The target, the UPF0738 protein YjbL from Bacillus subtilis: MQNRIEILNATLSDDQLRLACQTEGNEAERKPSGQMLVDSDHFAFVYILELADSFEYVIIKEHVWPELKQAHAQKIPVVLEAGDQTIELAGLHEELEYLLENIKDNANYGEEMEEKVKRVFL

The starting binder, a 125-residue nanobody: EVQLVESGGGLVQPGGSLRLSCAASGFTISSYDMYWVRQAPGKGLEWVSEIRSLGGTEKYPQSVRGRFTISRDNAKNTLYLQMNSLRPEDTAVYYCAKGGAGFSLESLLEGTGVRGQGTLVTVSS

Structure prediction before any mutation:
């Protein structure tokens, strides 16, 4: 998948959840879209970043979910650290709240995705 | 069998309008988040719009916001994309896609996900 940003680790503090990724020194201006998707096949939440003429997809897999749950409970801002850039993933908590509610007790996402989400977030 | 069939593409001048349709069968369109995506010649897949099963505001990237409107007719099990003020950069094959299990960007790009054949929109003088 082109334009993927894989999260290496997540560090939670009182002020923010910092998501670390490896970038290739791309200095393009990244803007948060406020849009998050579910990738049910790979058990991930996918936050979309907008570039001038393309997108980047921030892949938030299960190893991040325990920290994400804690940040979500208190609406602690989630930020992506991409090289020298720090980008707040604006709207993430609103999107996550919608996705968690939509997945809850919903066979449309598949049993495994539903079970994984329930185990961590619900 | 789940199927999505896009239609309504065509050649249109800059500033023009088109309405795309996506006829769905084998599932109830209102039970899923639904998407429009597009692929311009030589480019990767671009998300264009989302309409949510649980309601709320429809979503668009900045490149189409204010010009494109996603909607659906649950009685006809059909998704729509109204495209106004079309620009040459909107030229692409447009696909609708179904959310939920089996959805991923990799599956969509490889043609193994739930999507139709697409409908070509060409915006040119």
């Amino acid at each position: 998948m082109q334009n993927r940003i894989e999260i290496l680790n997540a560090t939670l503090s009182d002020d923010q959840l910092r998501l670390a990724c490896q970038t290739e020194g791309n200095e393009a201006e990244r803007k948060p879209s406020g849009q998050m998707l579910v990738d049910s096949d790979h058990f991930a939440f996918v936050y979309i970043l907008e570039l001038a003429d393309s997108f980047e997809y921030v892949i938030i897999k299960e190893h991040v979910w325990p920290e994400l749950k804690q940040a979500h409970a208190q609406k602690i801002p989630v930020v992506l650290e991409a090289g020298d850039q720090t980008i707040e993933l604006a709207g993430l908590h609103e999107e996550l709240e919608y996705l968690l509610e939509n997945i809850k007790d919903n066979a449309n996402y598949g049993e495994e995705m539903e079970e994984k989400v329930k185990r961590v977030f619900l | 069998e789940v199927q999505l069939v896009e239609s309504g593409g065509g050649l249109v001048q800059p500033g023009g309008s088109l309405r795309l349709s996506c006829a769905a069968s084998g599932f109830t369109i209102s039970s899923y988040d639904m998407y429009w995506v597009r692929q311009a010649p030589g480019k990767g897949l671009e998300w264009v719009s989302e309409i949510r099963s649980l309601g709320g505001t429809e979503k668009y990237p900045q490149s189409v916001r204010g010009r494109f409107t996603i909607s659906r007719d649950n009685a006809k099990n059909t998704l729509y994309l109204q495209m106004n003020s079309l620009r040459p950069e909107d030229t692409a094959v447009y696909y609708c896609a179904k959310g939920g299990a089996g959805f991923s960007l990799e599956s969509l790009l490889e043609g193994t996900g739930v999507r139709g054949q697409g409908t070509l929109v060409t915006v040119s003088s």

The site included a helical face of the target bearing Glu95, Tyr98, Glu101 and Asn102, with Asn108 nearby. Strands supplied the hydrophobic Leu37, Ile48, Phe55 and Tyr57, while Arg4, Asp39 and Asp41 added charge. Numbering is sequential along each chain and follows no antibody scheme. All structures and changes in binding described here were computed, not measured.

## Mutant 1: Ser53Ala + Ala101Asp + Leu105Ile

Binder Ser53, in CDR2, hydrogen-bonded to target Asn102. In CDR3, Ala101 paired its backbone with target Asn108 and touched Tyr109, while Leu105 lay against target Met1 and Tyr57. The short version for this trio: likely worse binding, so the starting design stayed. Asp101 added contact with target Gly110 and Ile105 kept the same partners, but Ala53 lost the hydrogen bond, one possible cause.

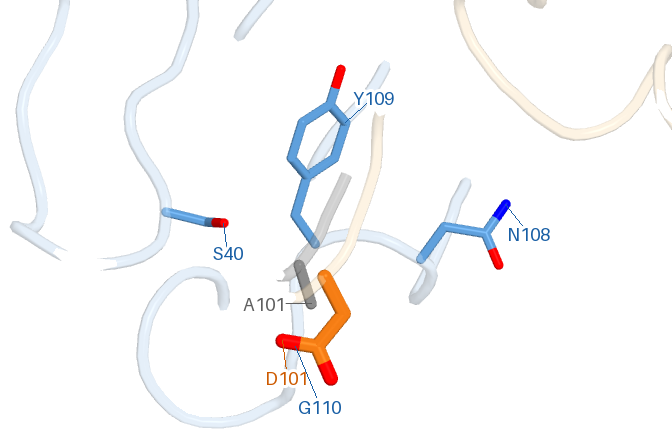
Ala101Asp, with the old side chain gray, the new one orange, and target Ser40, Asn108, Tyr109 and Gly110 blue. Each close-up shows one of several predicted models, with close polar atoms joined by dashes; the description keeps to bonds found in a majority of the models.

## Mutant 2: Ser31Asp

Binder Ser31, in CDR1, hydrogen-bonded through its backbone to target Asn108. Bottom line on Ser31Asp: predicted binding was essentially unaffected, and serine stayed. Aspartate made the same bond, which presumably depended little on the side chain.

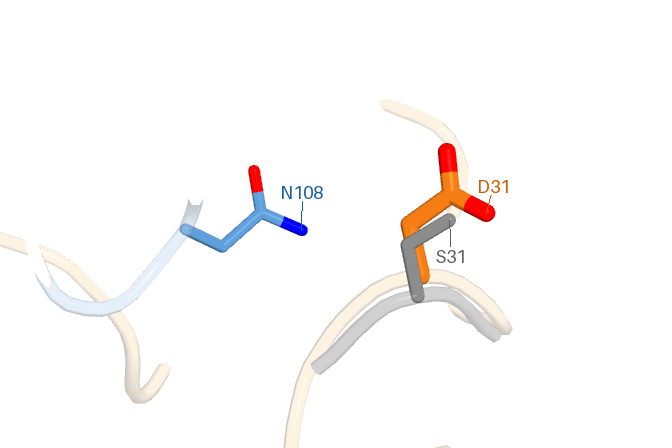
Ser31Asp beside target Asn108.

## Mutant 3: Gly55Arg + Ala101Asp + Leu105Ile

Binder Gly55, in CDR2, only grazed target Tyr98. Ala101 met target Asn108 and Tyr109, and Leu105 met target Met1 and Tyr57. Per the model, this combination probably boosted affinity, and it became the best design so far.

Arg55 formed a salt bridge with target Glu101, and the Ile105 backbone bonded to target Asp39. Asp101 kept its backbone pairing, though close to the like charge of target Asp41. The contrast with mutant 1 could reflect the new salt bridge, the retained Ser53 or both.

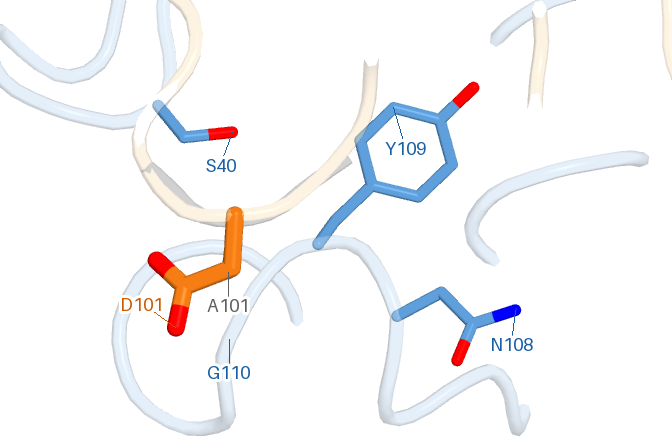
Ala101Asp with target Ser40, Asn108, Tyr109 and Gly110.

## Mutant 4: Gly102Lys

Binder Gly102, in CDR3, made only light contact with target Ser40 and Asp41. Grafting Gly102Lys onto the best design so far probably loosened its predicted grip, and the replacement was dropped. The lysine backbone bonded to target Ser40, but binder Ser104 lost contact with target Asp41 and Ile105 lost its bond to target Asp39, suggesting a shifted loop.

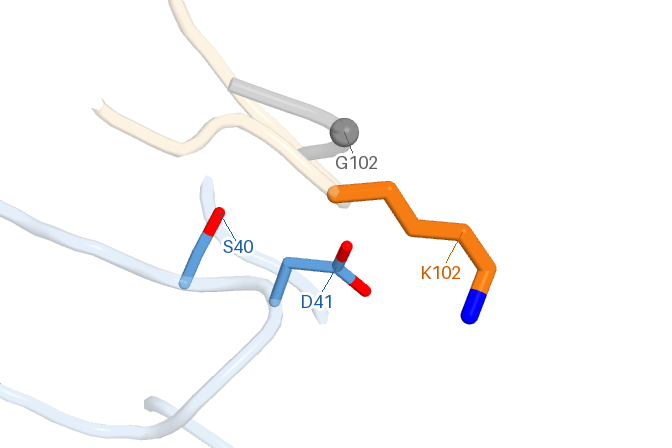
Gly102Lys beside target Ser40 and Asp41.

## Mutant 5: Glu50Ser + Phe103Tyr

Binder Glu50, in CDR2, hydrogen-bonded to target Gln35. Phe103, in CDR3, rested on target Leu37 and paired backbones with Ser40. The short version for this pair: likely better binding, and both replacements were carried forward.

Ser50 kept the bond to Gln35. Tyr103 had no lasting target contact, while binder Tyr35 and Ile105 came to rest on Leu37. Glu50 had been near target Glu95 in the starting design, so relief of repulsion may have contributed.

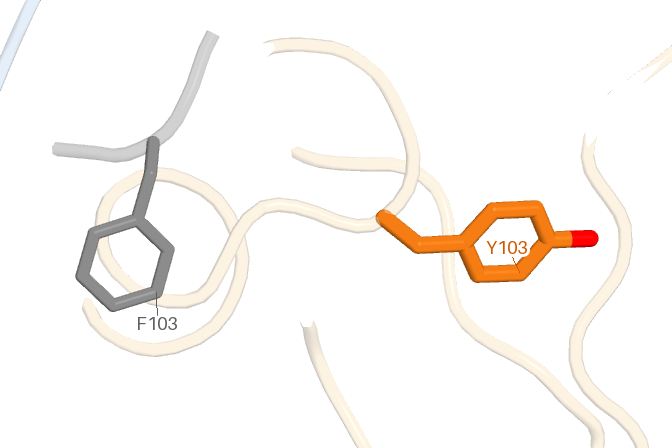
Phe103Tyr, with the old binder laid onto the new pose and no target residue close enough to draw.

## Mutant 6: Ser53Ala + Ile105Leu

Binder Ser53 now bonded to target Tyr98 through both backbone and hydroxyl, and Ile105 touched target Leu37. Bottom line on these replacements: much poorer predicted binding, and neither was kept. Leu105 still reached Leu37, but Ala53 retained only the backbone bond. The missing hydroxyl was again a suspect, although the leucine could have shared the blame.

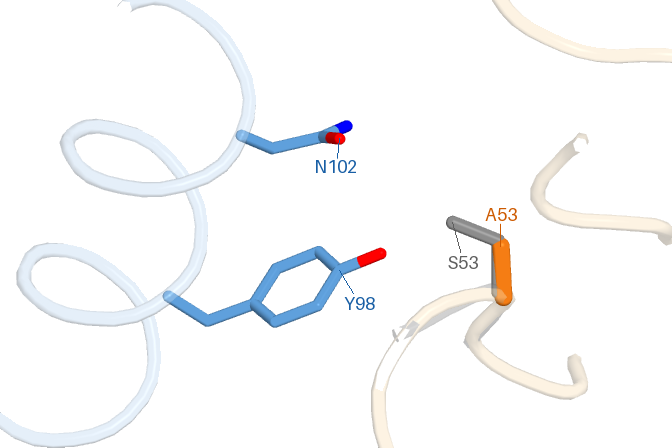
Ser53Ala beside target Tyr98 and Asn102.

## Mutant 7: Gly99Phe

Binder Gly99, in CDR3, just brushed target Tyr109. Per the model, Gly99Phe probably lowered affinity sharply, so glycine stayed. The mutant could not be placed reliably on the target. A bulky ring may have lacked room, or the loop may have needed glycine's flexibility.

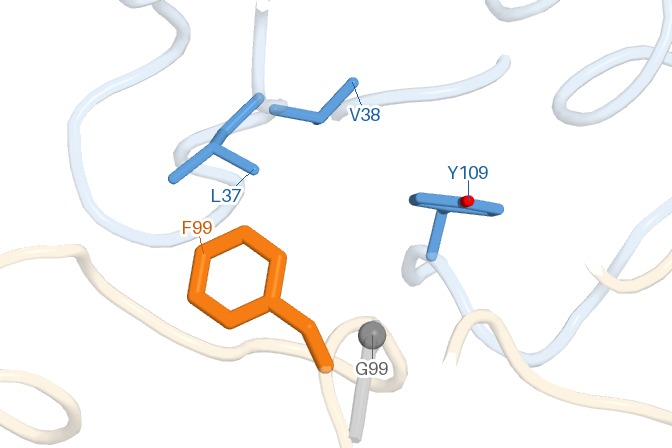
Gly99Phe with target Leu37, Val38 and Tyr109.

## Mutant 8: Tyr32Leu + Glu110Met

Binder Tyr32, in CDR1, lay against target Asn108 and hydrogen-bonded to it. Glu110, in CDR3, touched target Met1 and formed a salt bridge with Arg4, near the target's acidic Asp39. Grafting both replacements onto the best design so far left its predicted grip about the same, and neither was adopted.

Leu32 kept contact with Asn108 without the bond, and Met110 lay against target Arg4 and Tyr57. New packing and reduced repulsion may have offset the lost polar interactions.

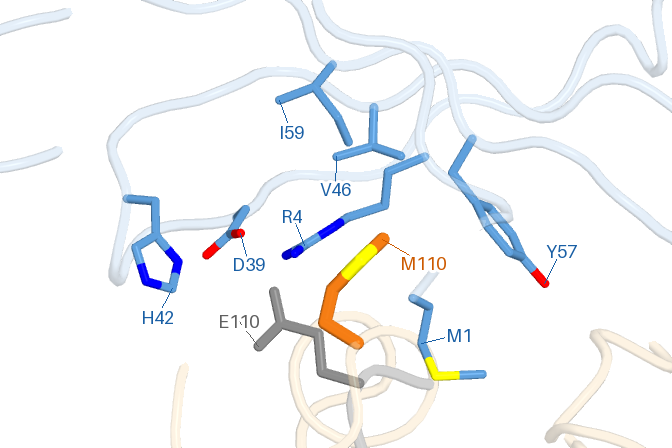
Glu110Met among target residues including Met1, Arg4, Asp39 and Tyr57.

## Mutant 9: Ser50Glu

This replacement restored the original glutamate where binder Ser50 bonded to target Gln35. The short version for Ser50Glu: likely far worse binding, so serine was retained. No dependable bound structure emerged. Made alone, the reversal showed that serine mattered in this design, plausibly because a longer, acidic side chain fitted poorly near target Glu95.

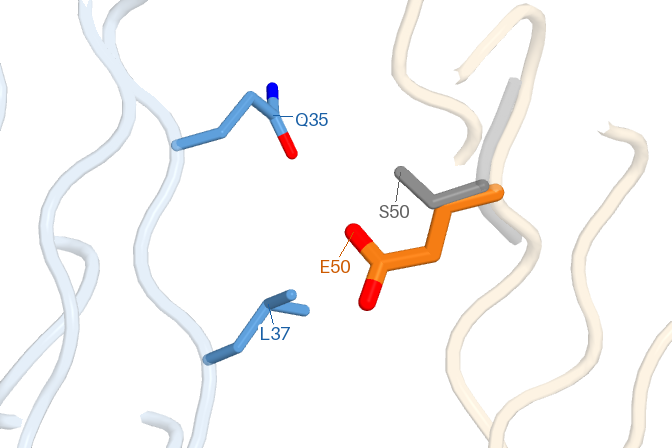
Ser50Glu beside target Gln35 and Leu37.

## Mutant 10: Ser31Asn + Ser53Ala

The backbone of binder Ser31 bonded to target Asn108, and Ser53 held target Tyr98 by backbone and hydroxyl. Bottom line on this pair: far poorer computed binding, and it was discarded. Both backbone bonds survived, but the hydroxyl bond vanished and binder Leu54 lost contact with target Glu101. Ser53Ala had now accompanied three setbacks, which implicated it without isolating it.

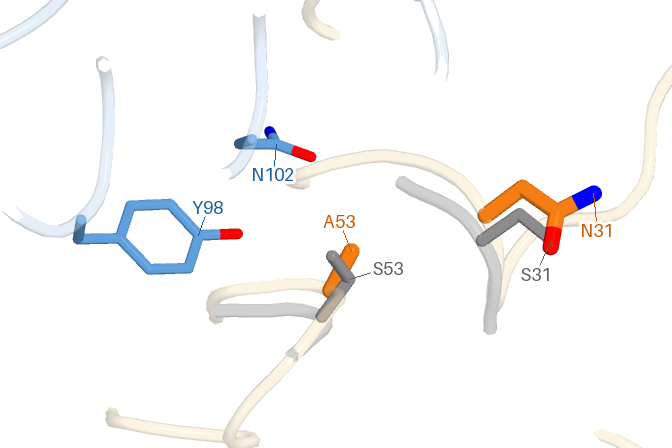
Ser31Asn + Ser53Ala, with target Tyr98 and Asn102.

## Mutant 11: Ser50Glu + Gly99Ala + Glu110Ser

Binder Ser50 bonded to target Gln35, Gly99 skimmed target Tyr109, and Glu110 met target Met1 and Arg4. Per the model, these replacements probably lowered affinity greatly, and none was kept.

Glu50 still bonded to Gln35 and Ala99 pressed against Tyr109, but Ser110 lost the salt bridge to Arg4, and binder Ser53 let go of target Tyr98. Given mutant 9, Glu50 alone could have accounted for the decline.

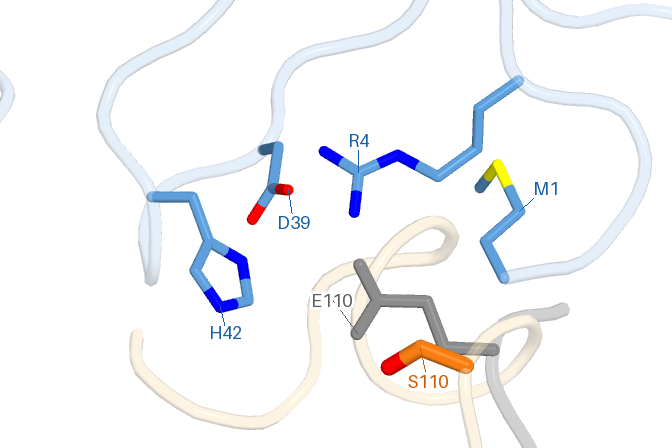
Glu110Ser with target Met1, Arg4, Asp39 and His42.

## Mutant 12: Lys59His

Binder Lys59, in CDR2, formed a salt bridge with target Glu95 and bonded to the backbone of target Gly34. Grafting Lys59His onto the best design so far greatly loosened its predicted grip, so lysine stayed. The binding geometry was left uncertain. Histidine, shorter and mostly uncharged, probably could not replace those interactions.

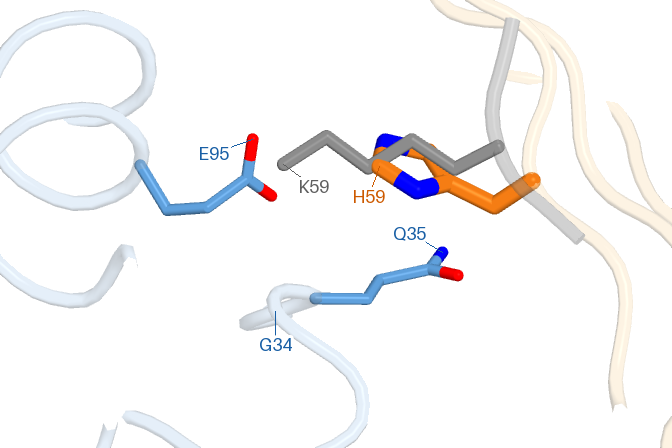
Lys59His with target Gly34, Gln35 and Glu95.

## Mutant 13: Tyr32Thr

Binder Tyr32 touched and hydrogen-bonded to target Asn108. The short version for Tyr32Thr: likely slightly better binding, making this the best design so far.

Thr32 kept the contact but not the bond. Binder Ser31 and Lys98 gained hydrogen bonds to Asn108, and Ser53 gained one to target Asn102. The smaller residue may have let its neighbors settle closer, though leucine had brought no net gain in mutant 8, alongside another replacement.

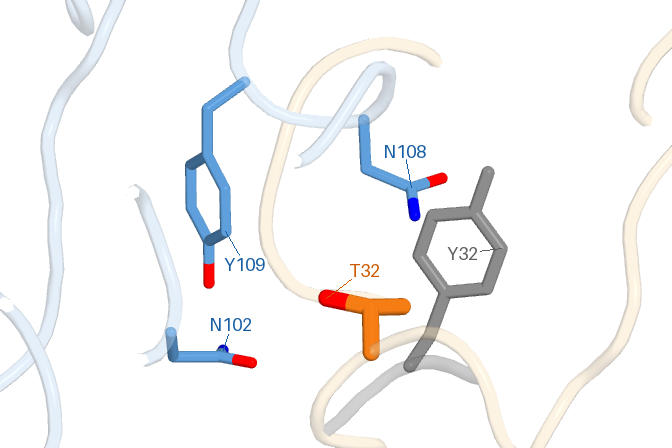
Tyr32Thr with target Asn102, Asn108 and Tyr109.

## Mutant 14: Arg52Phe

Binder Arg52, in CDR2, formed a salt bridge with target Glu95 and lay against target Tyr98. Bottom line on Arg52Phe: much poorer predicted binding, and arginine was retained. No trustworthy complex was obtained. Phenylalanine can pack against tyrosine but cannot pair with a carboxylate, so the lost charge was a likely cause.

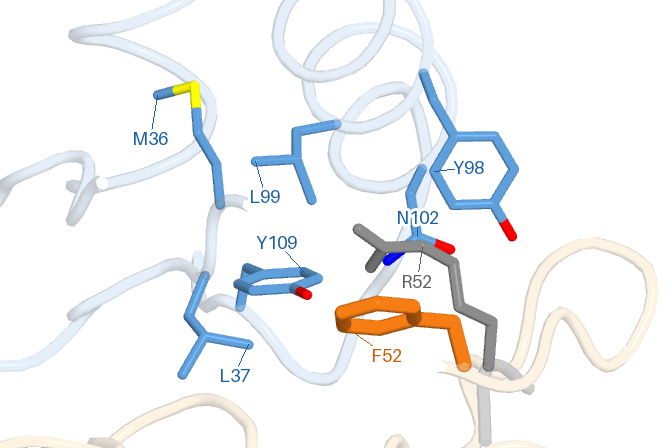
Arg52Phe, with the old binder laid onto the new pose, among target residues including Leu37, Tyr98 and Asn102.

## Mutant 15: Ser50Glu + Asp101Gln + Leu109Ile

Binder Ser50 bonded to target Gln35. In CDR3, Asp101 bonded to target Ser40 and Asn108, and Leu109 touched target Tyr57. Per the model, this combination probably lowered affinity steeply, and it was set aside.

Gln101 removed the like-charge pairing with target Asp41, and Ile109 added contacts with target Met1, Val46 and Ile59. However, Glu50 sat near target Glu95, and CDR1 lost contacts with Asn108. Repulsion at position 50 may have outweighed any gains.

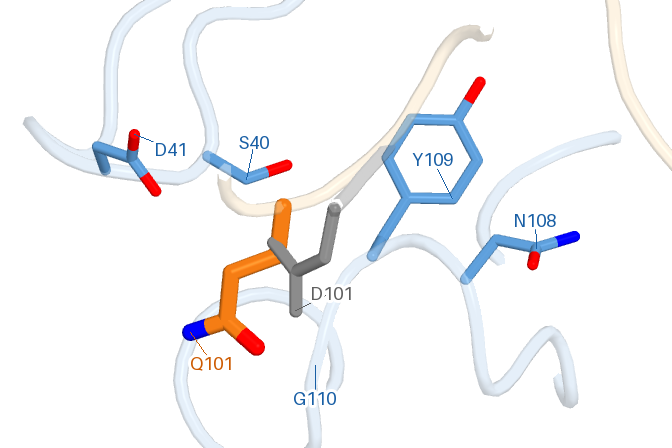
Asp101Gln with target Ser40, Asp41, Asn108, Tyr109 and Gly110.

## Mutant 16: Thr32Lys + Ser50Tyr + Glu110Phe

Binder Thr32 touched target Asn108, Ser50 bonded to target Gln35, and Glu110 paired with target Arg4. Grafting these larger residues onto the best design so far severely loosened its predicted grip, and none was adopted. Without a reliable bound structure, contacts could not explain the result.

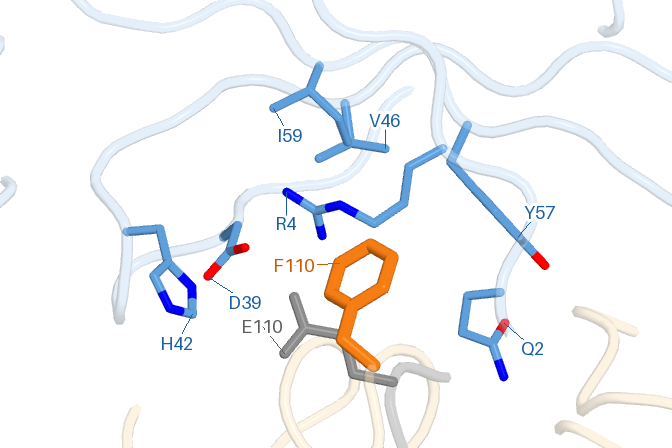
Glu110Phe among target residues including Arg4, Asp39, His42 and Tyr57.

## The final design and the target's preferences

The best design overall was mutant 13, predicted to bind far better than the start. It carried Tyr32Thr + Glu50Ser + Gly55Arg + Ala101Asp + Phe103Tyr + Leu105Ile.

Its sequence: EVQLVESGGGLVQPGGSLRLSCAASGFTISSTDMYWVRQAPGKGLEWVSSIRSLRGTEKYPQSVRGRFTISRDNAKNTLYLQMNSLRPEDTAVYYCAKGGDGYSIESLLEGTGVRGQGTLVTVSS

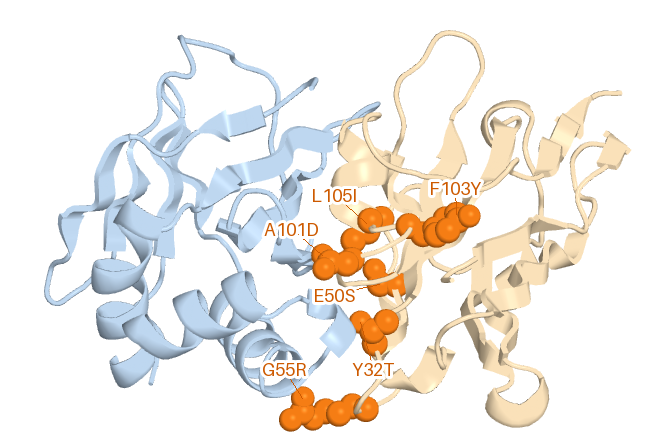
The whole final complex, with the target pale blue, the binder pale orange and side chains that differ from the start as orange spheres.

The predictions favored a positively charged CDR2 facing the target's acidic helix: Arg52 and Lys59 against target Glu95 and, on less direct evidence, Arg55 against target Glu101. They also favored small hydroxyl side chains at binder position 50, facing target Gln35, and probably at 53, facing target Tyr98 and Asn102.

Around this core, binder Ser31, Thr32, Lys98 and the Asp101 backbone held target Asn108, with threonine slightly preferred to tyrosine. Hydrophobic contact came from binder Tyr35 and Ile105 on target Leu37, Trp47 on target Ile48 and Phe55, and Leu109 on target Tyr57, although none was tested alone.

The predictions argued against glutamate at binder position 50, a bulky ring at 99, loss of positive charge at 52 or 59 and, less certainly, alanine at 53 or lysine at 102.